The target is a DUF2605 domain-containing protein from Cyanophyceae.

Target sequence: MINPYFPEPDLFSVRLGPLLGDYHYWLSRSRSLLEFEKIDFLDTQQQSDLLGRVHQTLSEVIAARSLFKATYGQIGIELNLLETWHDLVSECWQIMIQLRLGQSN

Starting nanobody, numbered sequentially along the chain: EVQLVESGGGLVQPGGSLTLSCAASGSLDKFVLMAWYRQAPGKKRELVAGILPSGATLYMDSVKGRFTISRDNAKNSVYLQMNSLRAEDTAVYYCAAQDYRSEPNIDYWGQGTLVTVSS

Co-folded model of the target and the binder:
Amino acid sequence: MINPYFPEPDLFSVRLGPLLGDYHYWLSRSRSLLEFEKIDFLDTQQQSDLLGRVHQTLSEVIAARSLFKATYGQIGIELNLLETWHDLVSECWQIMIQLRLGQSN
Amino acid sequence: EVQLVESGGGLVQPGGSLTLSCAASGSLDKFVLMAWYRQAPGKKRELVAGILPSGATLYMDSVKGRFTISRDNAKNSVYLQMNSLRAEDTAVYYCAAQDYRSEPNIDYWGQGTLVTVSS
């Protein structure tokens, strides 16, 4: 029995470095899934649109994480941006859960 | 090949303002990051501010609230509005860009423009 889900972080108190790493990891997994597998419950346009959003957000997360590391954490990222990134990761996570439930028949 | 050309540097008194411009030779759409860096004499080049494709901005704590980065995609240009300038802001300012395809590195640098804050 597997019950994976993306935990809802408290963005107000979470440490930014680990959070950016988590977003990087989960968006990378989502990109791979969306590029190489047809998701049965999404039509072609829905999957293409989601992949496009994942590509752009992943690129931004990678750049921001690199700057965060290079500046020893001395840059800030606005909460509304973090929330936008988090919402996409959560959307992707729900899709992965739904796909696993469908595979169990 | 991308070329980045800065302009707008000069001598300014403490508390003054200055706007830097960076003109790119092509579309900004190929970059995941446009940024300003600066290098004071005897110091390492350091980030000042960055702007992401979404329009979201990033600032070093030392300039937050005083500097504003922006861009104009139609003019292929990035700007740095600097207000409340201090002596420690004296540096050569460089426009920088990171390509979507590269590892997390700055791929393109401008030649730099000197900003001197002196009474």

All structures and binding outcomes described here come from computation, and none is an experimental measurement.

## Design 1: L52H+P53T

The double replacement L52H+P53T ranks far worse than the starting nanobody, which remains the running best. Both original residues lie in CDR2 and rest against E60 on a target helix. The variant cannot be placed on the target with confidence, so its contacts are unknown, and this comparison alone cannot divide the loss between the two replacements.

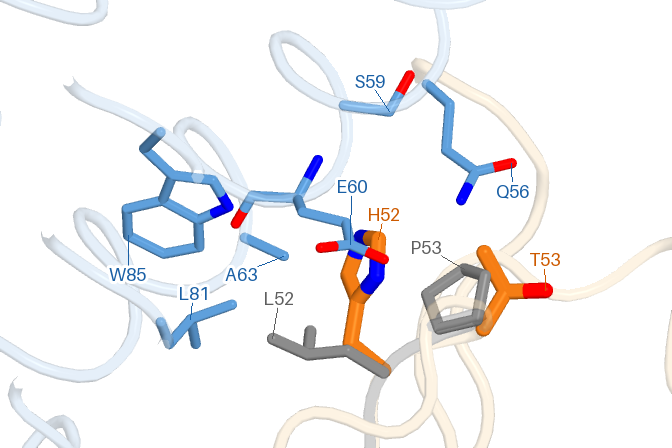
L52H+P53T laid onto the earlier design's pose near target E60, L81 and W85, with old side chains in gray, new ones in orange and target residues in blue. Each close-up shows one of several predicted models, with close polar atoms joined by dashes; a bond that most other predictions lack is treated as absent in the text.

## Design 2: V32R

V32R, in CDR1, gives a poorer predicted binder and is not kept. Valine sits against the helical target residues S59 and A63, and arginine keeps these contacts while reaching target I62. Elsewhere, binder Q98 gains a hydrogen bond to target S66, but binder D61 loses its backbone pairing with target Q74. Accommodating a long, charged side chain on this helix may disturb the fit farther along the interface.

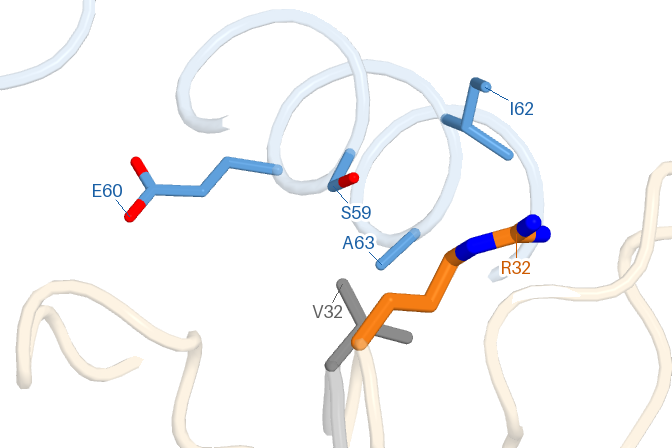
V32R beside target S59, E60, I62 and A63.

## Design 3: Y59M

With Y59M in CDR2, the nanobody ranks better, and this design becomes the running best. Tyrosine only grazes target Q74, I75 and G76, whereas methionine forms a backbone-to-backbone hydrogen bond with G76 in a target strand. Binder D61 also gains packing against target Q74, and binder Y100 a hydrogen bond to target Q56. Because the bond to G76 involves only main-chain atoms, the flexible methionine probably helps indirectly, by letting the two backbones approach.

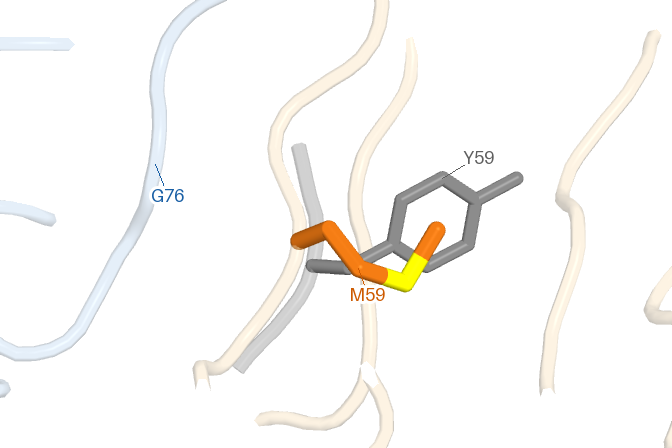
Y59M next to target G76.

## Design 4: P53G+P104S

P53G+P104S is predicted to be beneficial, and both replacements join Y59M in the running best. The CDR2 proline at 53 lies against target E60, and the CDR3 proline at 104 against target I62 and S66. Their successors make only glancing contact, glycine with E60 and serine with S66, while binder V32 gains packing against target E60. Removing the rigid proline rings may let the loops settle more favorably, although neither replacement can be credited separately.

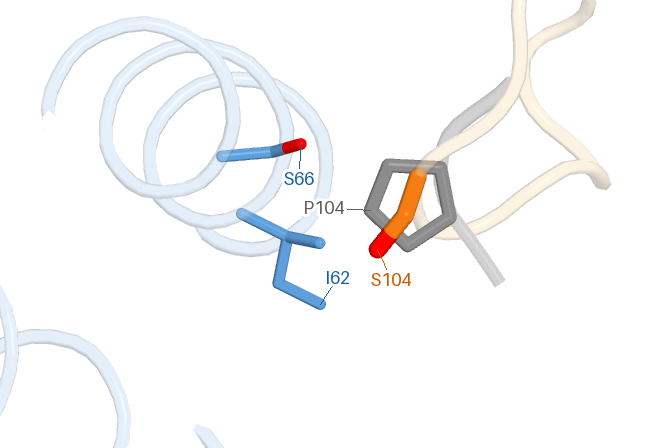
P104S beside target I62 and S66.

## Design 5: T57N

The CDR2 replacement T57N is predicted to be neutral, leaving the running best unchanged. Threonine hydrogen-bonds to E78 in a target strand, while asparagine, though also polar, merely brushes target G76 and E78. In this background, that hydrogen bond appears to contribute little.

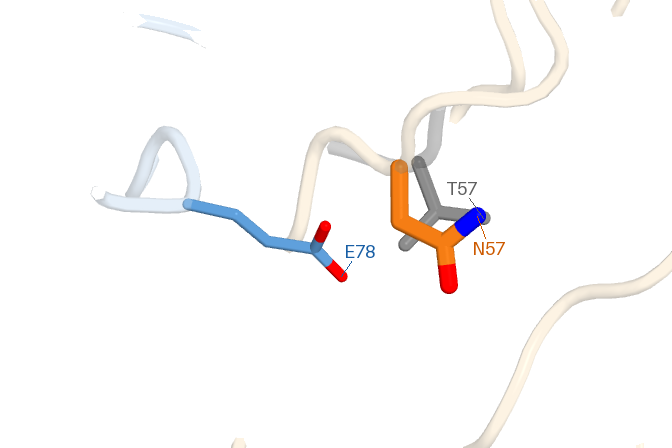
T57N next to target E78.

## Design 6: A56G

A56G yields a better predicted binder and is carried forward in the running best. Alanine at this CDR2 position packs against target L81, whereas glycine has only marginal contact with target E78 and L81. The gains appear at neighboring binder residues: the G53 backbone hydrogen-bonds to target E60, and T57 acquires a hydrogen bond to target Y5 and backbone pairing with target E78. Glycine permits backbone conformations that are unfavorable for alanine, which plausibly lets the loop align with the target strand at the cost of a small nonpolar contact.

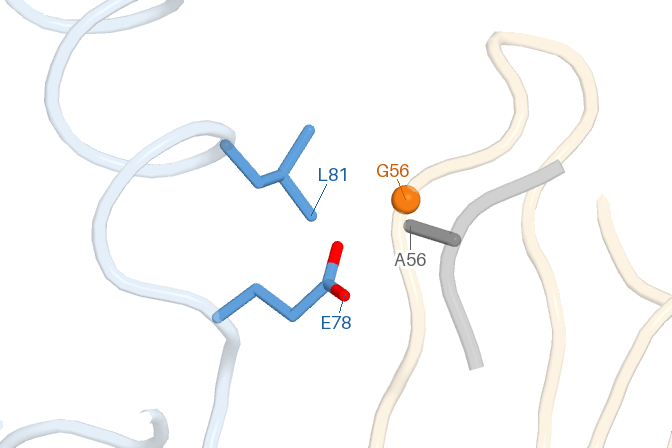
A56G near target E78 and L81.

## Design 7: S104T

S104T ranks about level with the running best and is not adopted. Serine at this CDR3 position skims target I62 and S66, and threonine, with its extra methyl group, packs against S66. Closer contact with this part of the helix brings no evident advantage.

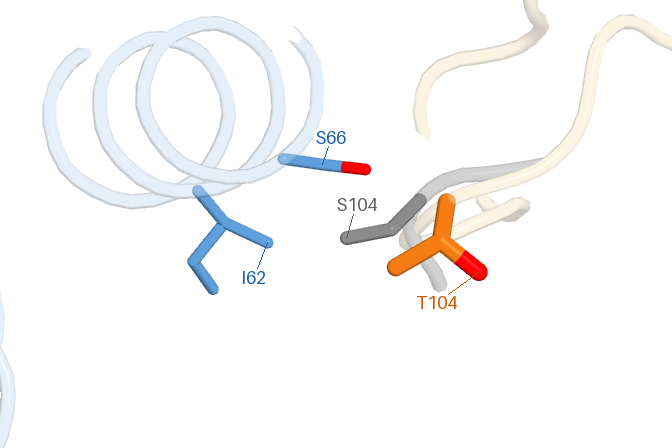
S104T alongside target I62 and S66.

## Design 8: Y100V

In CDR3, Y100V is predicted to be tolerated, with no change to the running best. Tyrosine hydrogen-bonds to target Q56 and lies against both Q56 and S59, while the shorter valine makes no persistent target contact. Binder T57, M59 and K64 also lose their contacts with Y5 in a target loop. The similar ranking suggests that neither group of interactions is essential.

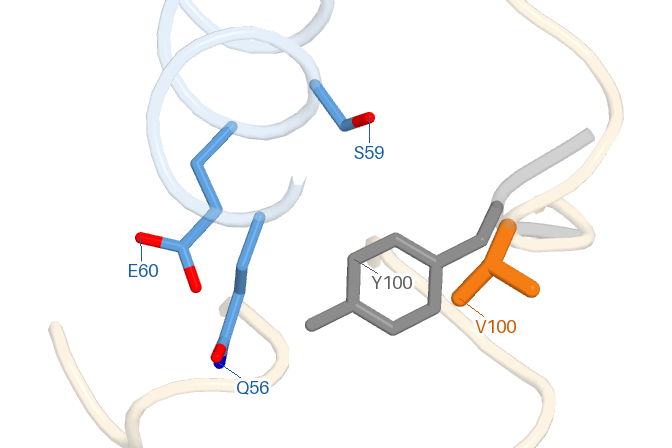
Y100V near target Q56, S59 and E60.

## Design 9: L52Y

L52Y is predicted to be strongly deleterious, so leucine stays. In the running best, this CDR2 leucine nestles against target E60 and W85. Tyrosine retains both, extends to target A64 and L81, and hydrogen-bonds to the A64 backbone. However, binder L58 exchanges target A64 for L67 and I75, binder V32 loses target A63, and binder M60 loses target I75. The bulky ring seems to gain its contacts by displacing well-seated residues, so a side chain that touches more of the target can still make a poorer interface.

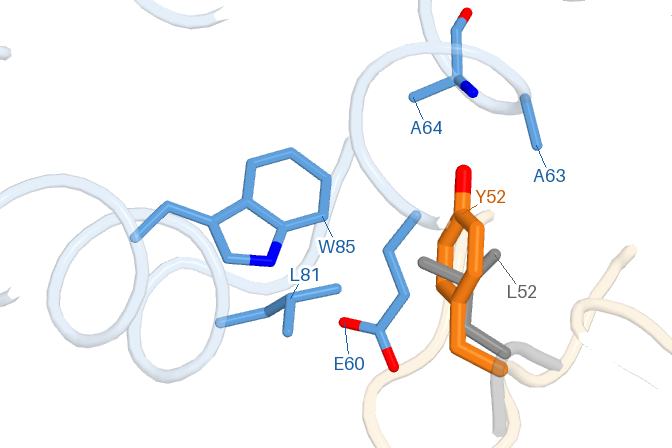
L52Y among target E60, A63, A64, L81 and W85.

## Design 10: L52H

On its own, L52H ranks worse than the running best and is set aside. Histidine keeps the contact with target E60 but meets target L81 in place of W85. The hydrogen bonds from binder G53 to target E60 and from binder T57 to target Y5 disappear, as does the packing of binder M59 against Y5. Together with design 9, this suggests that the site suits an aliphatic side chain better than a flat ring with polar atoms. L52H may therefore account for part of the loss in design 1, although the backgrounds differ.

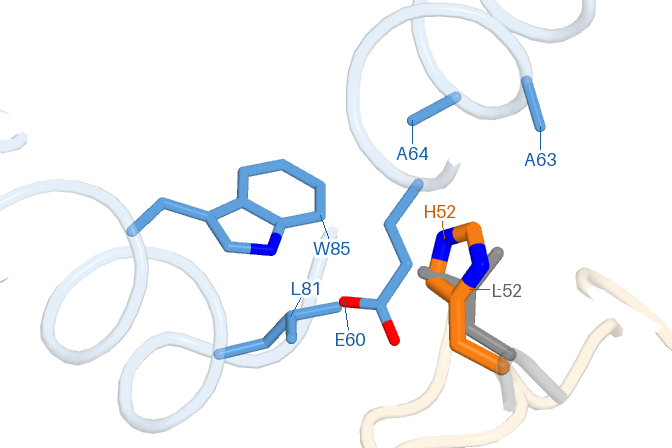
L52H among target E60, A63, A64, L81 and W85.

## Design 11: Y100R

Y100R makes neither a better nor a poorer predicted binder, and the running best stands. Arginine gives up the tyrosine's hydrogen bond and packing at target Q56 and only grazes target S59. The binder's contacts with target Y5 again lapse. A positive charge seems acceptable here, perhaps because the side chain can remain largely in solvent.

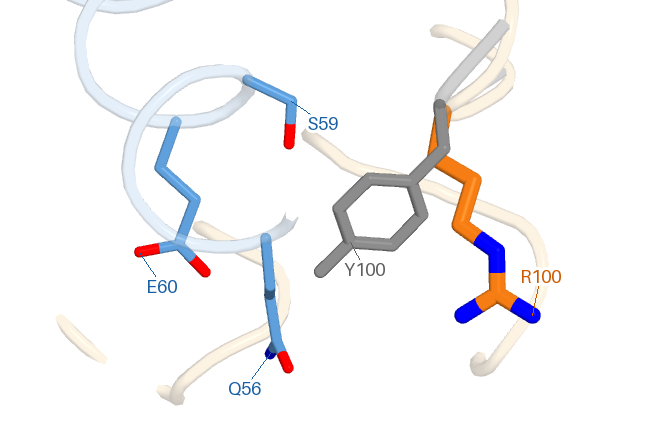
Y100R near target Q56, S59 and E60.

## Design 12: Y100W

The predicted effect of Y100W is neutral, and tyrosine is retained. Although aromatic, tryptophan does not reproduce the tyrosine's contacts with target Q56, and it touches target S59 only lightly. The same contacts with target Y5 are lost. With valine, arginine and tryptophan all ranking near tyrosine, binder position 100 appears largely indifferent to side-chain size and chemistry.

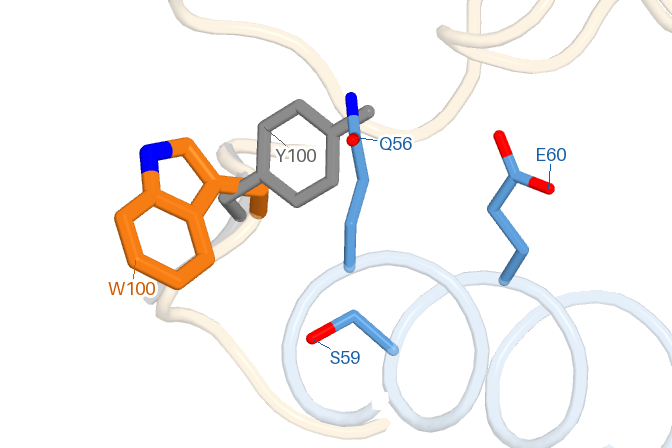
Y100W near target Q56, S59 and E60.

## Design 13: T57W

T57W ranks about the same as the running best and is not carried forward. Like threonine, tryptophan hydrogen-bonds to target E78 through both backbone and side chain, and it adds packing against that residue. The hydrogen bond to target Y5 goes, along with the Y5 contacts of binder M59 and K64 and the bond from binder G53 to target E60. The preserved backbone pairing may explain why so large a change in size has little effect.

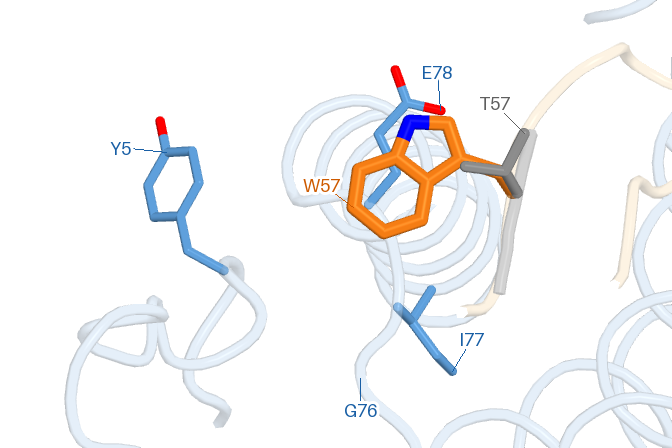
T57W beside target Y5, G76, I77 and E78.

## Design 14: V32W+S54A

Combining V32W+S54A produces a far poorer predicted binder, and neither replacement is kept. In the running best, binder V32 fits against target S59, E60 and A63, while binder S54 hydrogen-bonds to E60 through its backbone and hydroxyl group. No reliable binding arrangement emerges for the variant. Tryptophan may crowd the helix, and alanine lacks the hydroxyl that engages the carboxylate, but the two effects cannot be separated.

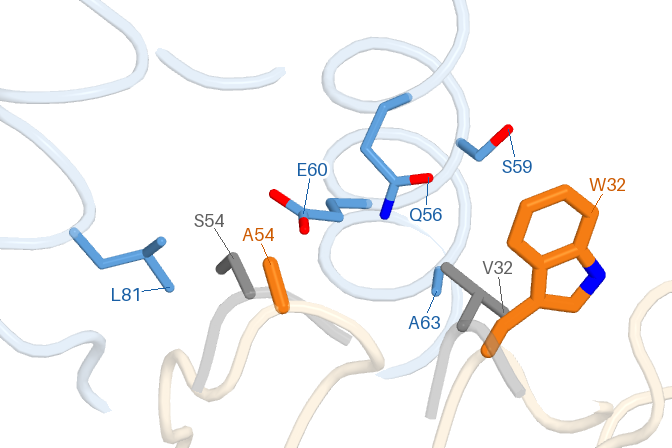
V32W+S54A with target Q56, S59, E60, A63 and L81.

## Design 15: T57R

T57R is predicted to be tolerated but does not displace the running best. Arginine preserves the backbone hydrogen bonds to target E78 and trades the threonine's side-chain bonds for packing and a salt bridge with E78. Contacts with target Y5 are lost. Charge pairing gives no net gain, possibly because the attraction is offset by the cost of desolvating and ordering a long side chain.

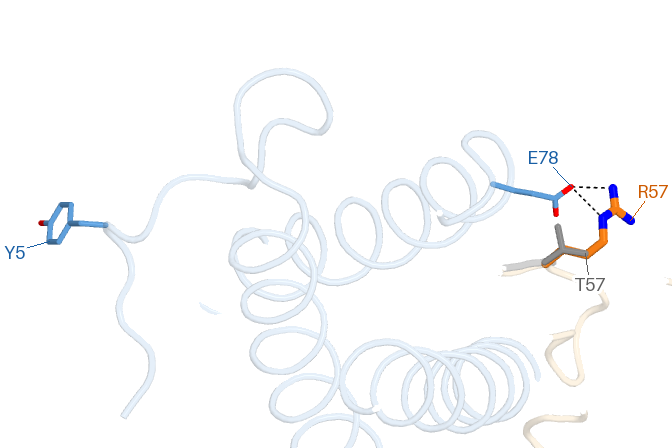
T57R near target Y5 and E78.

## Design 16: Q98E

Q98E, in CDR3, leaves the ranking essentially unchanged and is not adopted. Glutamine and glutamate are similar in shape, and each makes only slight contact with target A63, which may be why the added negative charge matters little. Binder T57, M59 and K64 once more lose target Y5 without an apparent penalty.

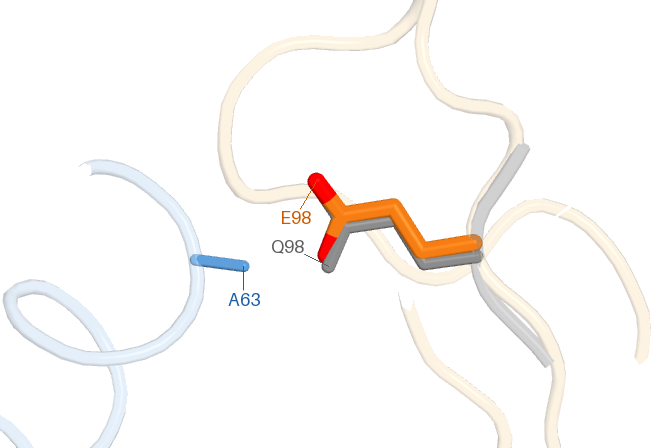
Q98E next to target A63.

## Design 17: L58G+S104G

L58G+S104G is predicted to be severely damaging, and the running best is retained. Leucine 58 in CDR2 spans target A64 in a helix and I77 in a strand, whereas glycine only skims target L67, T71, Q74 and I75. Binder position 104 stays in faint contact with target I62 and S66. The whole nanobody shifts: its L52 moves from target E60 and W85 to A63 and A64, and its framework L47 from target T71 to A70. Loss of the hydrophobic side chain at 58 is the likelier cause, although no design isolates it.

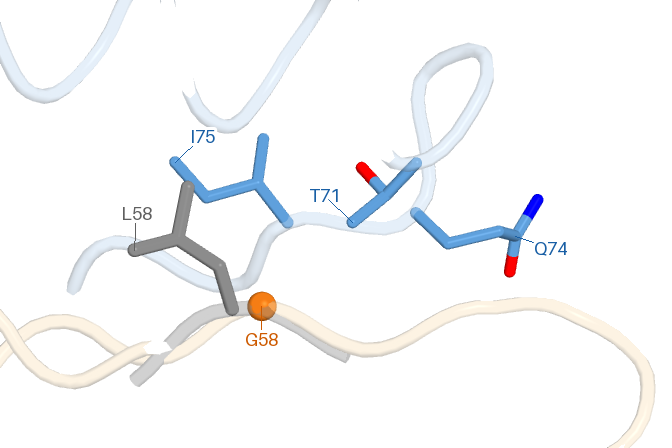
L58G near target T71, Q74 and I75, with the old binder laid onto the new pose.

## Design 18: M59Q

With M59Q, the design ranks on a par with the running best, which keeps methionine. Glutamine maintains the backbone hydrogen bond to target G76 but not the packing against target Y5. Binder T57 and K64 also lose Y5, binder M60 loses target I75, and binder L58 gains target L67. As in design 3, the important feature appears to be backbone pairing, which both flexible side chains allow and tyrosine does not provide.

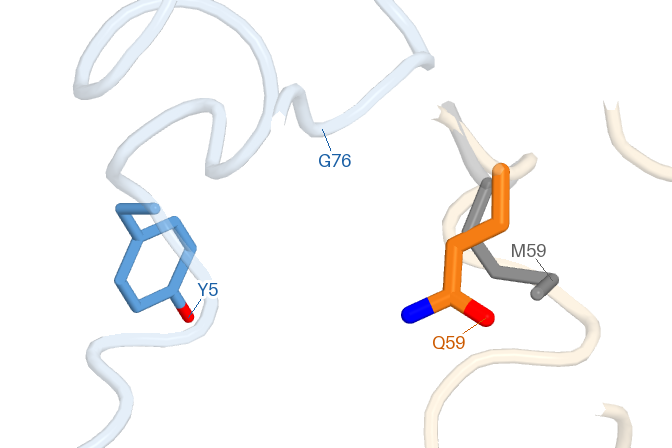
M59Q beside target Y5 and G76.

## Design 19: G53S

G53S is predicted to be neutral, so glycine remains. Serine keeps the backbone hydrogen bond to target E60 and adds another through its hydroxyl, while the binder's contacts with target Y5 fall away. Glycine is thus not uniquely suited to this position. Both residues offer the backbone NH group that the original proline lacks.

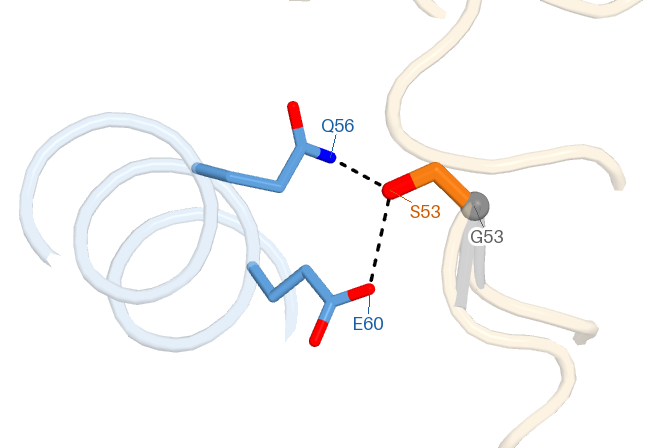
G53S near target Q56 and E60.

## Overall best design and target preferences

The overall best is design 6, which carries P53G+A56G+Y59M+P104S. It ranks far better than the starting nanobody, and its interface is predicted with confidence.

Final sequence: EVQLVESGGGLVQPGGSLTLSCAASGSLDKFVLMAWYRQAPGKKRELVAGILGSGGTLMMDSVKGRFTISRDNAKNSVYLQMNSLRAEDTAVYYCAAQDYRSESNIDYWGQGTLVTVSS

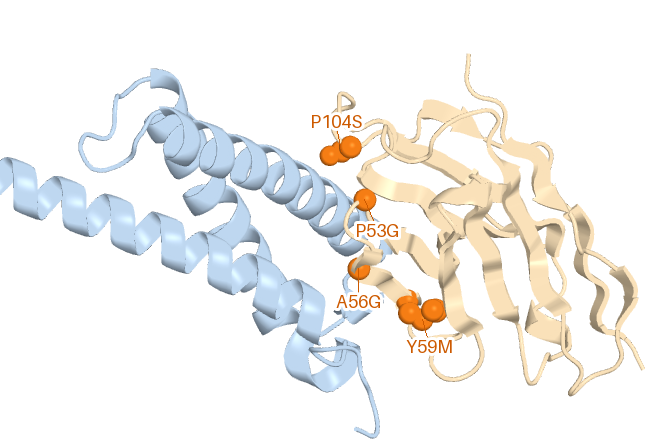
The whole final complex, with the target in pale blue, the binder in pale orange and the side chains that differ from the start as orange spheres.

The predictions favor a binder whose CDR2 and adjoining framework pair with the target backbone, binder positions 57, 59 and 61 meeting target E78, G76 and Q74, respectively. Glycine at binder position 56 and a flexible side chain at 59, methionine or glutamine, appear to support this pairing. Target E60 is engaged by hydrogen-bond donors, supplied by binder S54 and by glycine or serine at 53. Removing the binder prolines at 53 and 104 is favored as a pair.

Against the target helices, the predictions favor aliphatic side chains of moderate size: binder V32 on target S59, E60 and A63, binder L52 on target E60 and W85, and binder L58 between target A64 and I77. Binder L33, L47 and M60 extend this packing toward target L67, T71 and I75, although their importance is untested.

Replacements to avoid in the binder are histidine or tyrosine at 52, arginine at 32, and the pairs V32W+S54A and L58G+S104G. The side chains tried at binder positions 57, 98 and 100 make little difference, as does threonine for serine at 104, and the contacts with target Y5 appear dispensable. Overall, predicted binding benefits more from close backbone pairing and undisturbed aliphatic packing than from added bulk or charge.